# Fitting a minibinder to the acidic surface of Imm1

Immunity protein Imm1, from Bacillaceae, is rich in glutamate and aspartate, and at this site its nonpolar strand residues lie among carboxylates. A binder has to cover greasy surface while leaving those charges either water or a suitable partner.

The target sequence: MMKYSYKEFSPSLLAQIKEIEESLKEPIALLLKKYKSVFAEKNIDFGAGLEIEGENHFTPGYNSVVVIGITEEDDELLDLYMITIWKCERTWLGMPVSKNIPGCKITGELVEESVKEVLLELEEHIEEIWKED

The starting 94-residue minibinder: SSRLTLEPEVVKRRGKVPIKIRIYDENGNLIKELKMPYMPGVNMYIAVRFHIRNRVPGLTDETISEMARAVAEGVEEVVEGKVDEYRSRLVFEN

Predicted complex (target, then binder):
Amino acid sequence: MMKYSYKEFSPSLLAQIKEIEESLKEPIALLLKKYKSVFAEKNIDFGAGLEIEGENHFTPGYNSVVVIGITEEDDELLDLYMITIWKCERTWLGMPVSKNIPGCKITGELVEESVKEVLLELEEHIEEIWKED
Amino acid sequence: SSRLTLEPEVVKRRGKVPIKIRIYDENGNLIKELKMPYMPGVNMYIAVRFHIRNRVPGLTDETISEMARAVAEGVEEVVEGKVDEYRSRLVFEN
């Protein structure tokens, strides 16, 4: 993850984050289409998506994450895998904290891998799950 | 018996998310097992929201977020309400 201090929160960084998030949507949809029928052979539901919490990329609590997961027909979660794209959080002495404590800083972390490399990692994990039979 | 502390590295940026939480007493007896992942912060909320969305199509994003938050808060409340009693016995498993 590439680390950013609050001073480095710029319009160009914001544009970079949004571009990566947008660029992932179509490839993830294709990934979902590819593997949903593959796992259906075993009565396993495959899901994939870009999950976002928060509205402002530069507000602590914002998190965008690529998530893949599988569940059985009984709705039991069997596997969940994620790759964080951008996270804005409060830190205290380099540790994430949920509350505004004296000495906290606002920091951001951005995925270092390209969109292509992120998708490759996801597909490698999916193939590992499939082989666990 | 093994134990885990709640540490920042448990909230991973990448990788397999724990989907079971086991709570043991000081003698190593299993008290409770929670199947939904509990992780401090945003990642657990997103994982729960993703799970609900993939099981209940057609709900609005607002409704799904409210349900996911209620589930995450319920798991967090149970763990936090017991933390002083079971502090050294929280176990996270994949």
């Amino acid at each position: 993850m590439m680390k950013y201090s609050y001073k480095e929160f710029s319009p160009s960084l914001l544009a970079q984050i949004k571009e990566i998030e947008e660029s992932l949507k179509e490839p993830i949809a294709l990934l979902l289409k590819k593997y949903k029928s593959v796992f259906a052979e075993k009565n396993i539901d495959f899901g994939a998506g870009l999950e976002i919490e928060g509205e402002n990329h530069f507000t602590p609590g914002y998190n965008s994450v690529v998530v893949i997961g599988i569940t059985e027909e009984d709705d039991e979660l069997l596997d969940l895998y994620m790759i964080t794209i951008w996270k804005c959080e409060r830190t205290w002495l380099g540790m994430p904290v949920s509350k505004n404590i004296p000495g906290c800083k606002i920091t951001g972390e951005l995925v270092e891998e390209s969109v292509k490399e992120v998708l490759l990692e996801l597909e490698e994990h999916i193939e590992e799950i499939w082989k666990e039979d | 018996s093994s134990r885990l502390t709640l540490e920042p590295e448990v909230v991973k940026r990448r990788g397999k998310v724990p989907i079971k939480i086991r709570i043991y007493d000081e003698n190593g007896n299993l008290i409770k097992e929670l199947k939904m992942p509990y992780m401090p912060g945003v990642n657990m909320y997103i994982a729960v929201r993703f799970h609900i969305r993939n099981r209940v199509p057609g709900l609005t994003d607002e409704t799904i977020s409210e349900m996911a938050r209620a589930v995450a808060e319920g798991v967090e409340e149970v763990v936090e309400g017991k933390v002083d009693e079971y502090r050294s016995r929280l176990v996270f498993e994949n």

All structures and binding effects described here are computed predictions, and nothing has been measured. Each mutant is made from, and compared with, the best design so far, called the reference.

## The binder's early loop and its neighbors

The first mutation is V11I, at a valine in the binder's first strand that has no persistent target contact. Predicted binding is weaker. The mutant cannot be placed reliably on Imm1, and the contacts offer no explanation.

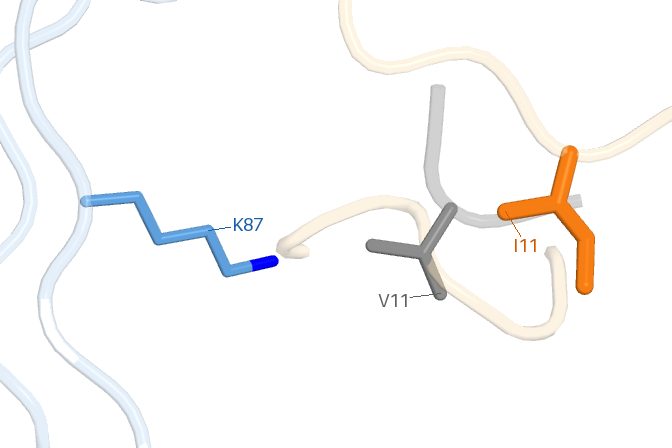
V11I near target K87, with the old side chain in gray, the new one in orange and the target in blue. Only one of the repeated predictions is pictured each time, with dashes for its possible hydrogen bonds; the text follows the consensus of the predictions, so the two can differ.

R14M replaces a loop arginine that rests on target I83 and forms salt bridges with target E113 and E121. The mutation is predicted to impair binding. No clear binding mode emerges, plausibly because neutral methionine cannot pair with the glutamates.

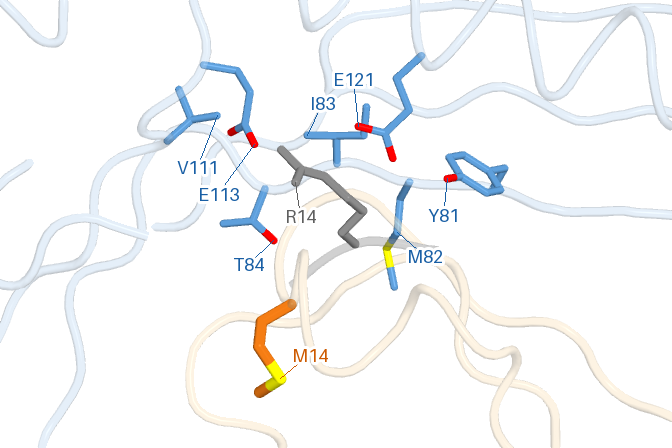
R14M overlaid on the reference pose, with target I83, E113 and E121.

In the binder's first helix, A47I enlarges an alanine that just grazes target L80. The result is a predicted loss. The binder's placement becomes uncertain; a larger, β-branched residue may fit poorly here.

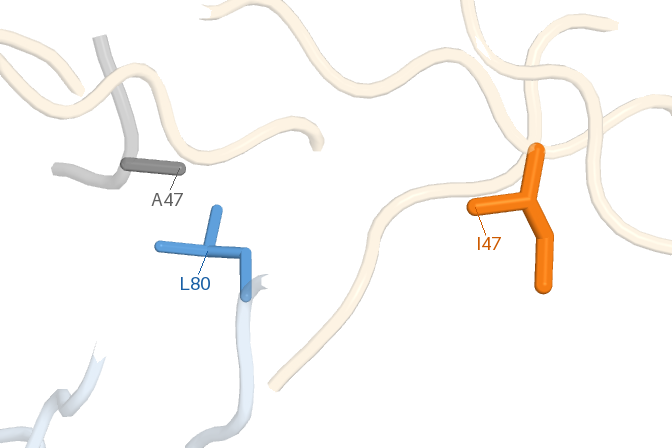
A47I overlaid on the reference pose, beside target L80.

R13E reverses a loop charge. The arginine touches target M1, T84 and K87, hydrogen-bonds to T84 through its backbone, and pairs with target E89 and E109. This is predicted to destabilize the complex. There is no dependable model of the new contacts, but repulsion from those glutamates is a likely cause.

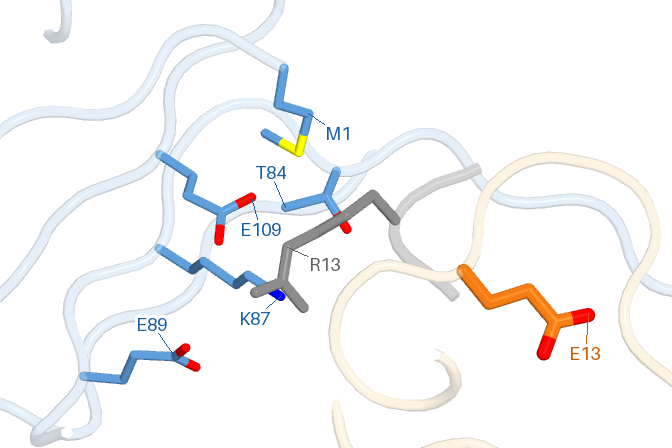
R13E among target M1, T84, K87, E89 and E109.

## The helix face and the periphery

Still on the starting design, H51F replaces a helix histidine that only skims target T71, D75 and L77. Predicted binding is much stronger, and this mutant becomes the reference. The phenyl ring lies against T71 and L77, probably suiting their nonpolar surfaces better than imidazole does. The binder also shifts: its R13 lets go of target M1 and loses its hydrogen bonds to T84, while its K32, L34 and K35 engage target D75.

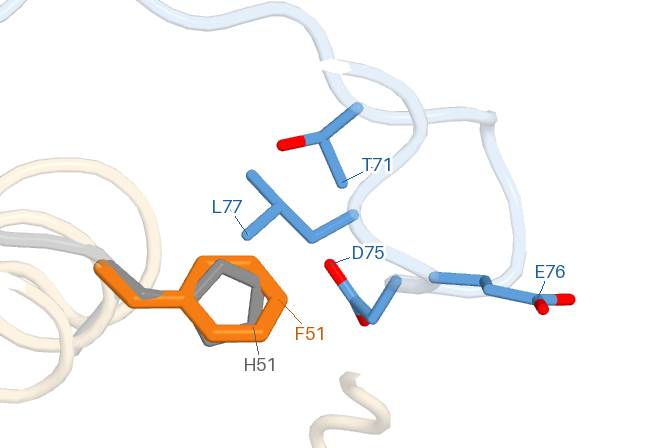
H51F with target T71, D75, E76 and L77.

S88A removes a hydroxyl from the binder's fourth strand, where the serine makes no lasting contact with Imm1. It is predicted to diminish binding. Alanine makes none either, and although binder I46 loses touch with target I52, the cause is unclear.

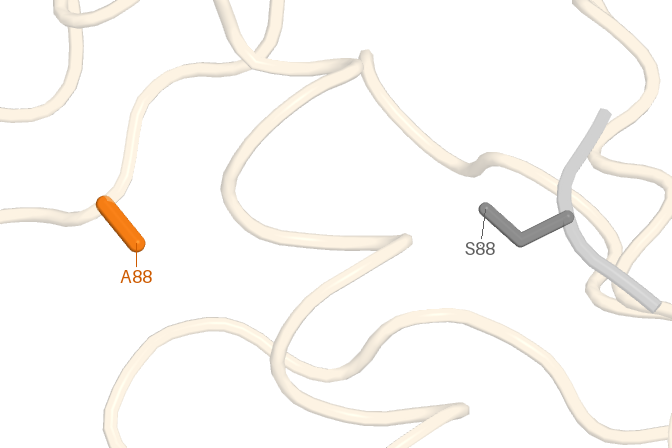
S88A with the earlier binder overlaid on the new pose and no target residue close enough to draw.

The next mutant combines K35R, I46Q and R49I. Binder K35, in the third strand, pairs its backbone with target D75 and L77 and leans on E76. In the helix, I46 covers target E51, I52, E53, V65 and M82, while R49 forms a salt bridge with target E51. Together they give a predicted gain, and all three are carried forward.

Binder R35 keeps the backbone pairing, adds salt bridges to target D74 and E76, and hydrogen-bonds to the D74 backbone. Q46 hydrogen-bonds to target N63, I49 hardly reaches target E51, and binder N43 loses its bond to target E53. The new polar contacts may outweigh those lost, but no single mutation can take the credit.

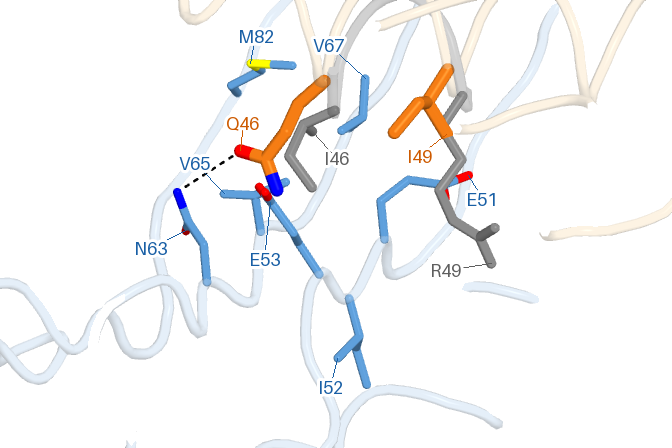
I46Q and R49I with target E51, E53, N63 and V65.

## Where the helix crosses the target's strands

A47Q puts a long polar side chain in place of the helix alanine, which now brushes target L80 and M82. Predicted binding is far weaker. Glutamine does reach target L77 and L80, and binder M39 and Q46 gain contacts too. Since isoleucine also fares worse here, I suspect this position has little room for bulk.

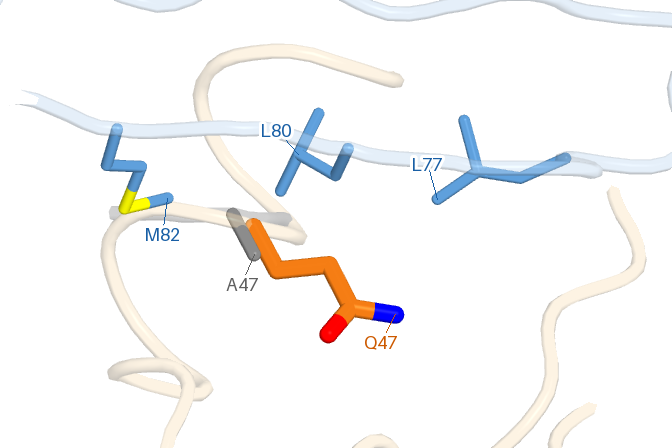
A47Q beside target L77, L80 and M82.

R35N, N43F and F50Y come together. Binder R35 pairs with target D74 and E76, loop residue N43 lightly touches target N63 and M82, and helix residue F50 lies across target G47, A48, V67, I68, G69 and L80. The predicted loss is large. N35 keeps the backbone bonds without the salt bridges, F43 makes only glancing contact, and Y50 hydrogen-bonds to the backbone of target G47 and G69. The lost charge pairs or a partly buried hydroxyl could be responsible.

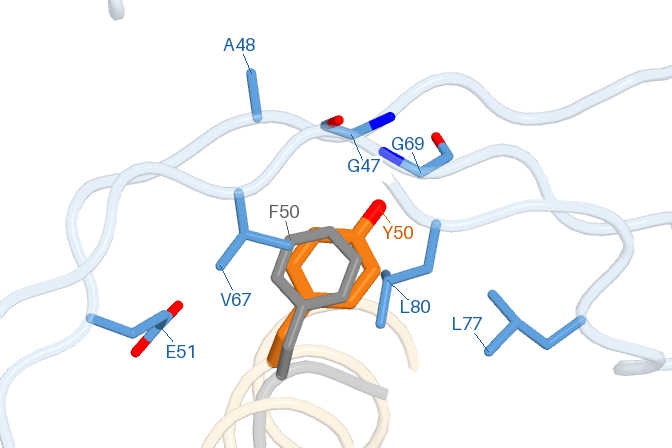
F50Y over target G47, A48, V67, G69 and L80.

F50N alone exchanges that same ring on the target's strands for a small amide. It is predicted to impair binding severely. The binder no longer has a well-defined position. Target G47 and G69 lack side chains, so they probably leave a flat floor that a ring can cover and asparagine cannot.

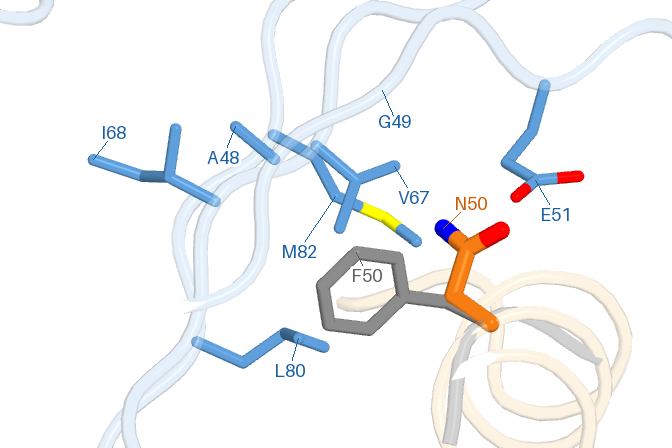
F50N overlaid on the reference pose, with target A48, V67, I68 and L80.

Another mutant carries K32R, F51W and R55Y. Binder K32, in the third strand, pairs with target D75; F51 sits on target T71 and L77; and helix residue R55 touches target T71 and bridges to D45 and D75. The set is predicted to destabilize the complex greatly. No trustworthy arrangement is found, so crowding by larger rings and the loss of R55's charge remain conjectures.

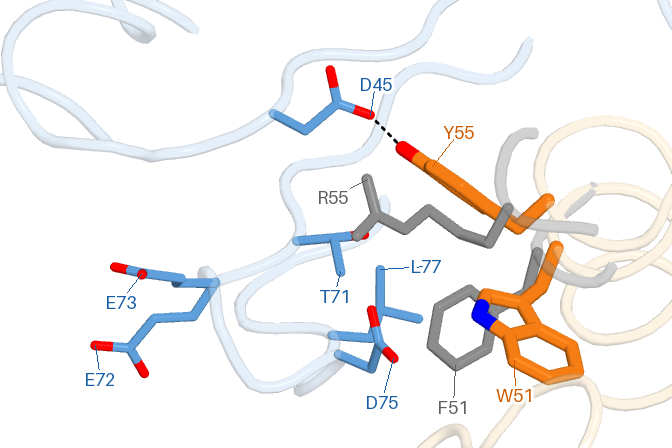
R55Y and F51W with target D45, T71, D75 and L77.

I49S shortens a helix isoleucine that makes only marginal contact with target E51. This is predicted to boost binding, and the mutant becomes the reference. Serine hydrogen-bonds to E51, binder Q46 now touches that glutamate and bonds to its backbone, and binder N43 regains its bond to target E53. A small hydroxyl group is probably a better neighbor for a carboxylate than a hydrocarbon is.

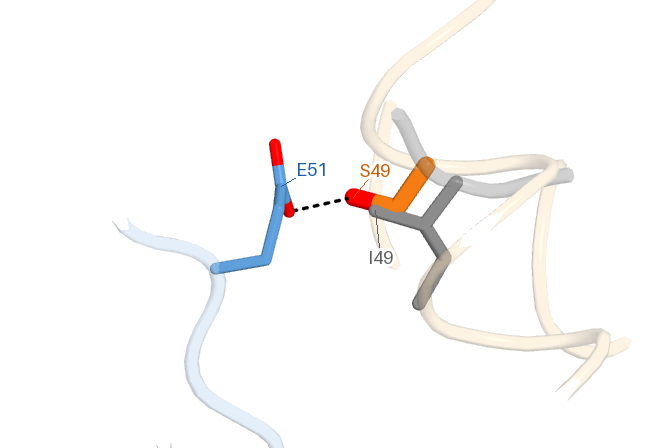
I49S beside target E51.

## The rim by the target's acidic loop

L34F, F51E and R55D alter the strand leucine lying on target D75, the ring on target T71 and L77, and the arginine paired with target D45 and D75. Predicted binding is much weaker. F34 still touches D75, but the binder's new glutamate trades nonpolar packing for a hydrogen bond to T71, and binder D55 sits close to target D45. Adding acids to an acidic rim is the likely problem.

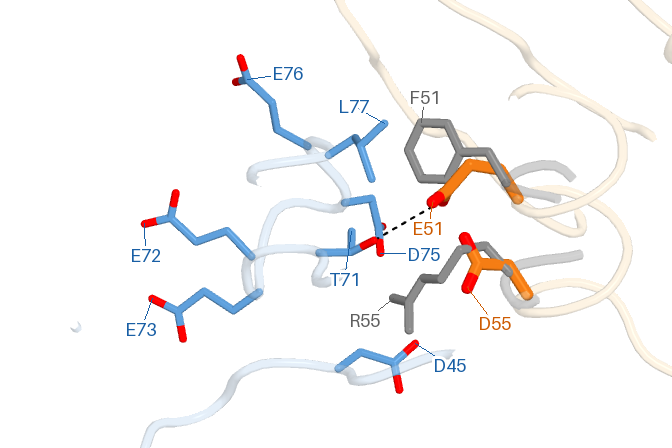
R55D and F51E among target D45, T71, D75 and L77.

M36E, F51M and R55W change the same two helix residues, along with a strand methionine resting on target L77. The outcome is a large predicted loss. E36 and M51 both touch target L77, and W55 spreads over target D45, G47, G69, I70, T71 and L77, hydrogen-bonding to D45. This wider coverage apparently cannot repay some combination of lost salt bridges, the missing phenyl ring and an added negative charge.

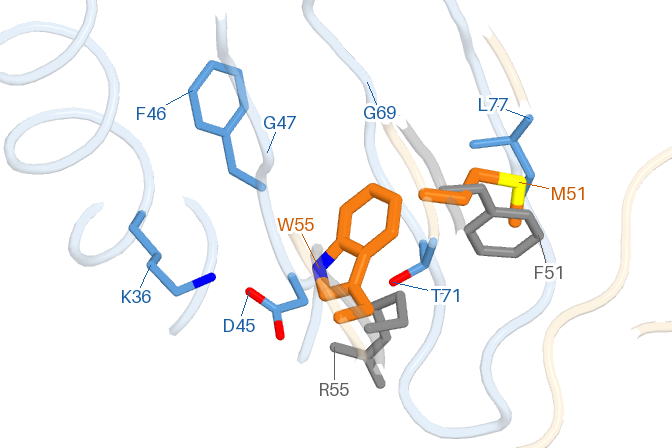
R55W and F51M with target D45, G47, G69, T71 and L77.

## The glycine patch and its polar edge

L34I, M39K and F50L replace the leucine on target D75, a loop methionine on target L80, and the ring over the glycine patch. They are predicted to diminish binding sharply. I34 has no stable contact, K39 reaches target L78 and the E76 backbone, and L50 retains only target G47, A48 and V67. The binder shifts, breaking the salt bridges from its K32 and R35 to target D75 and D74, respectively. Poorer coverage of the patch may contribute.

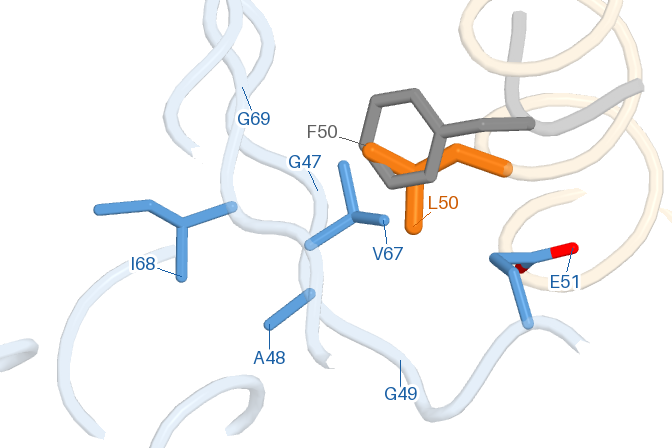
F50L over target G47, A48, V67, I68 and G69.

F50M changes only the ring, which in this reference spans target G47, A48, E51, V67, I68, G69 and L80. Predicted binding is weaker. Methionine holds on to just E51, V67 and G69, suggesting that a flat shape matters as well as hydrophobicity.

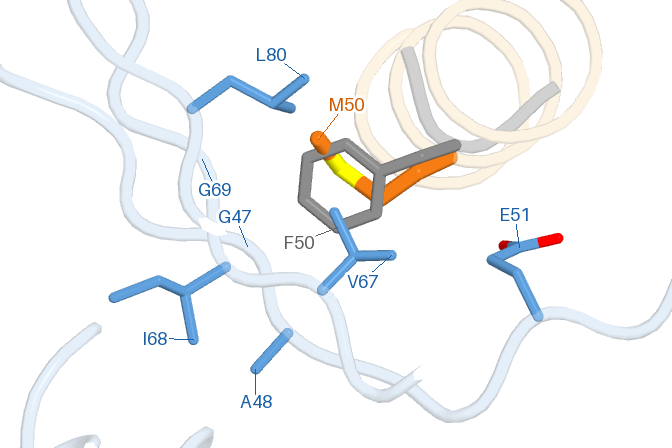
F50M with target G47, E51, V67, G69 and L80.

Q46R replaces the helix glutamine that hydrogen-bonds to target E51 and N63 and touches V65. The mutation is predicted to destabilize the complex. Arginine bonds to N63 and gains a salt bridge with target E53, but the bond to the E51 backbone disappears, as does the one from binder N43 to E53. The new charge pair seems to displace a better-fitting network.

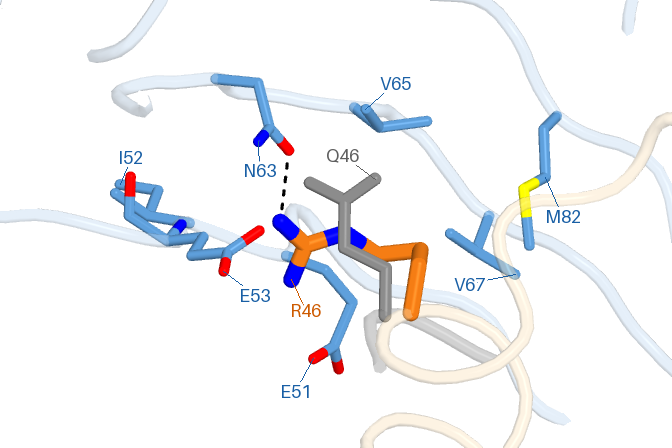
Q46R among target E51, E53, N63, V65 and M82.

## What Imm1 wants from a binder

The best design overall carries K35R, I46Q, R49S and H51F. Its predicted binding is far stronger than the starting design's, and its interface is modelled with confidence.

Its sequence: SSRLTLEPEVVKRRGKVPIKIRIYDENGNLIKELRMPYMPGVNMYQAVSFFIRNRVPGLTDETISEMARAVAEGVEEVVEGKVDEYRSRLVFEN

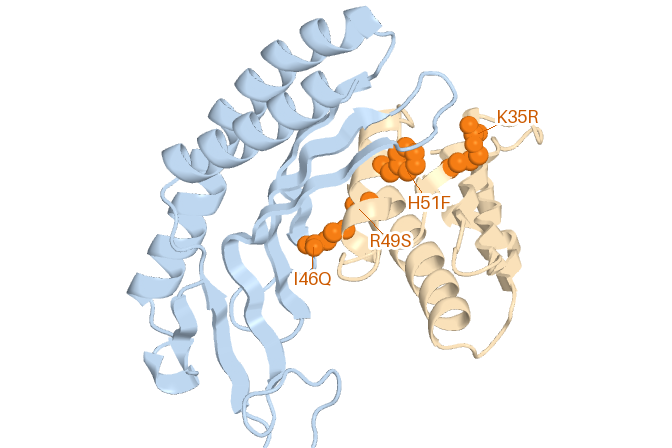
The final complex, with Imm1 in pale blue, the binder in pale orange and the side chains that differ from the start as orange spheres.

The predictions favor adjacent phenylalanines on the binder helix: F50 over the patch around target G47 and G69, and F51 against target T71 and L77. Nearby, binder position 47 does best as alanine. Toward target E51, E53 and N63, they favor neutral hydrogen-bonding residues, with S49 and Q46 each supported by a single-mutation comparison and N43 joining their network.

At the acidic rim, the preferred design pairs binder K32, R35 and R55 with the carboxylates of target D45, D74, D75 and E76, and bonds its third strand to the backbone of target D75 and L77. Support for those positive charges comes only from combined mutations.

The predictions argue against acids facing that rim, bulk at binder position 47, isoleucine at 49, and smaller or more polar replacements for either ring. An extra contact or salt bridge is no assurance of a predicted gain, so weigh each against what it displaces.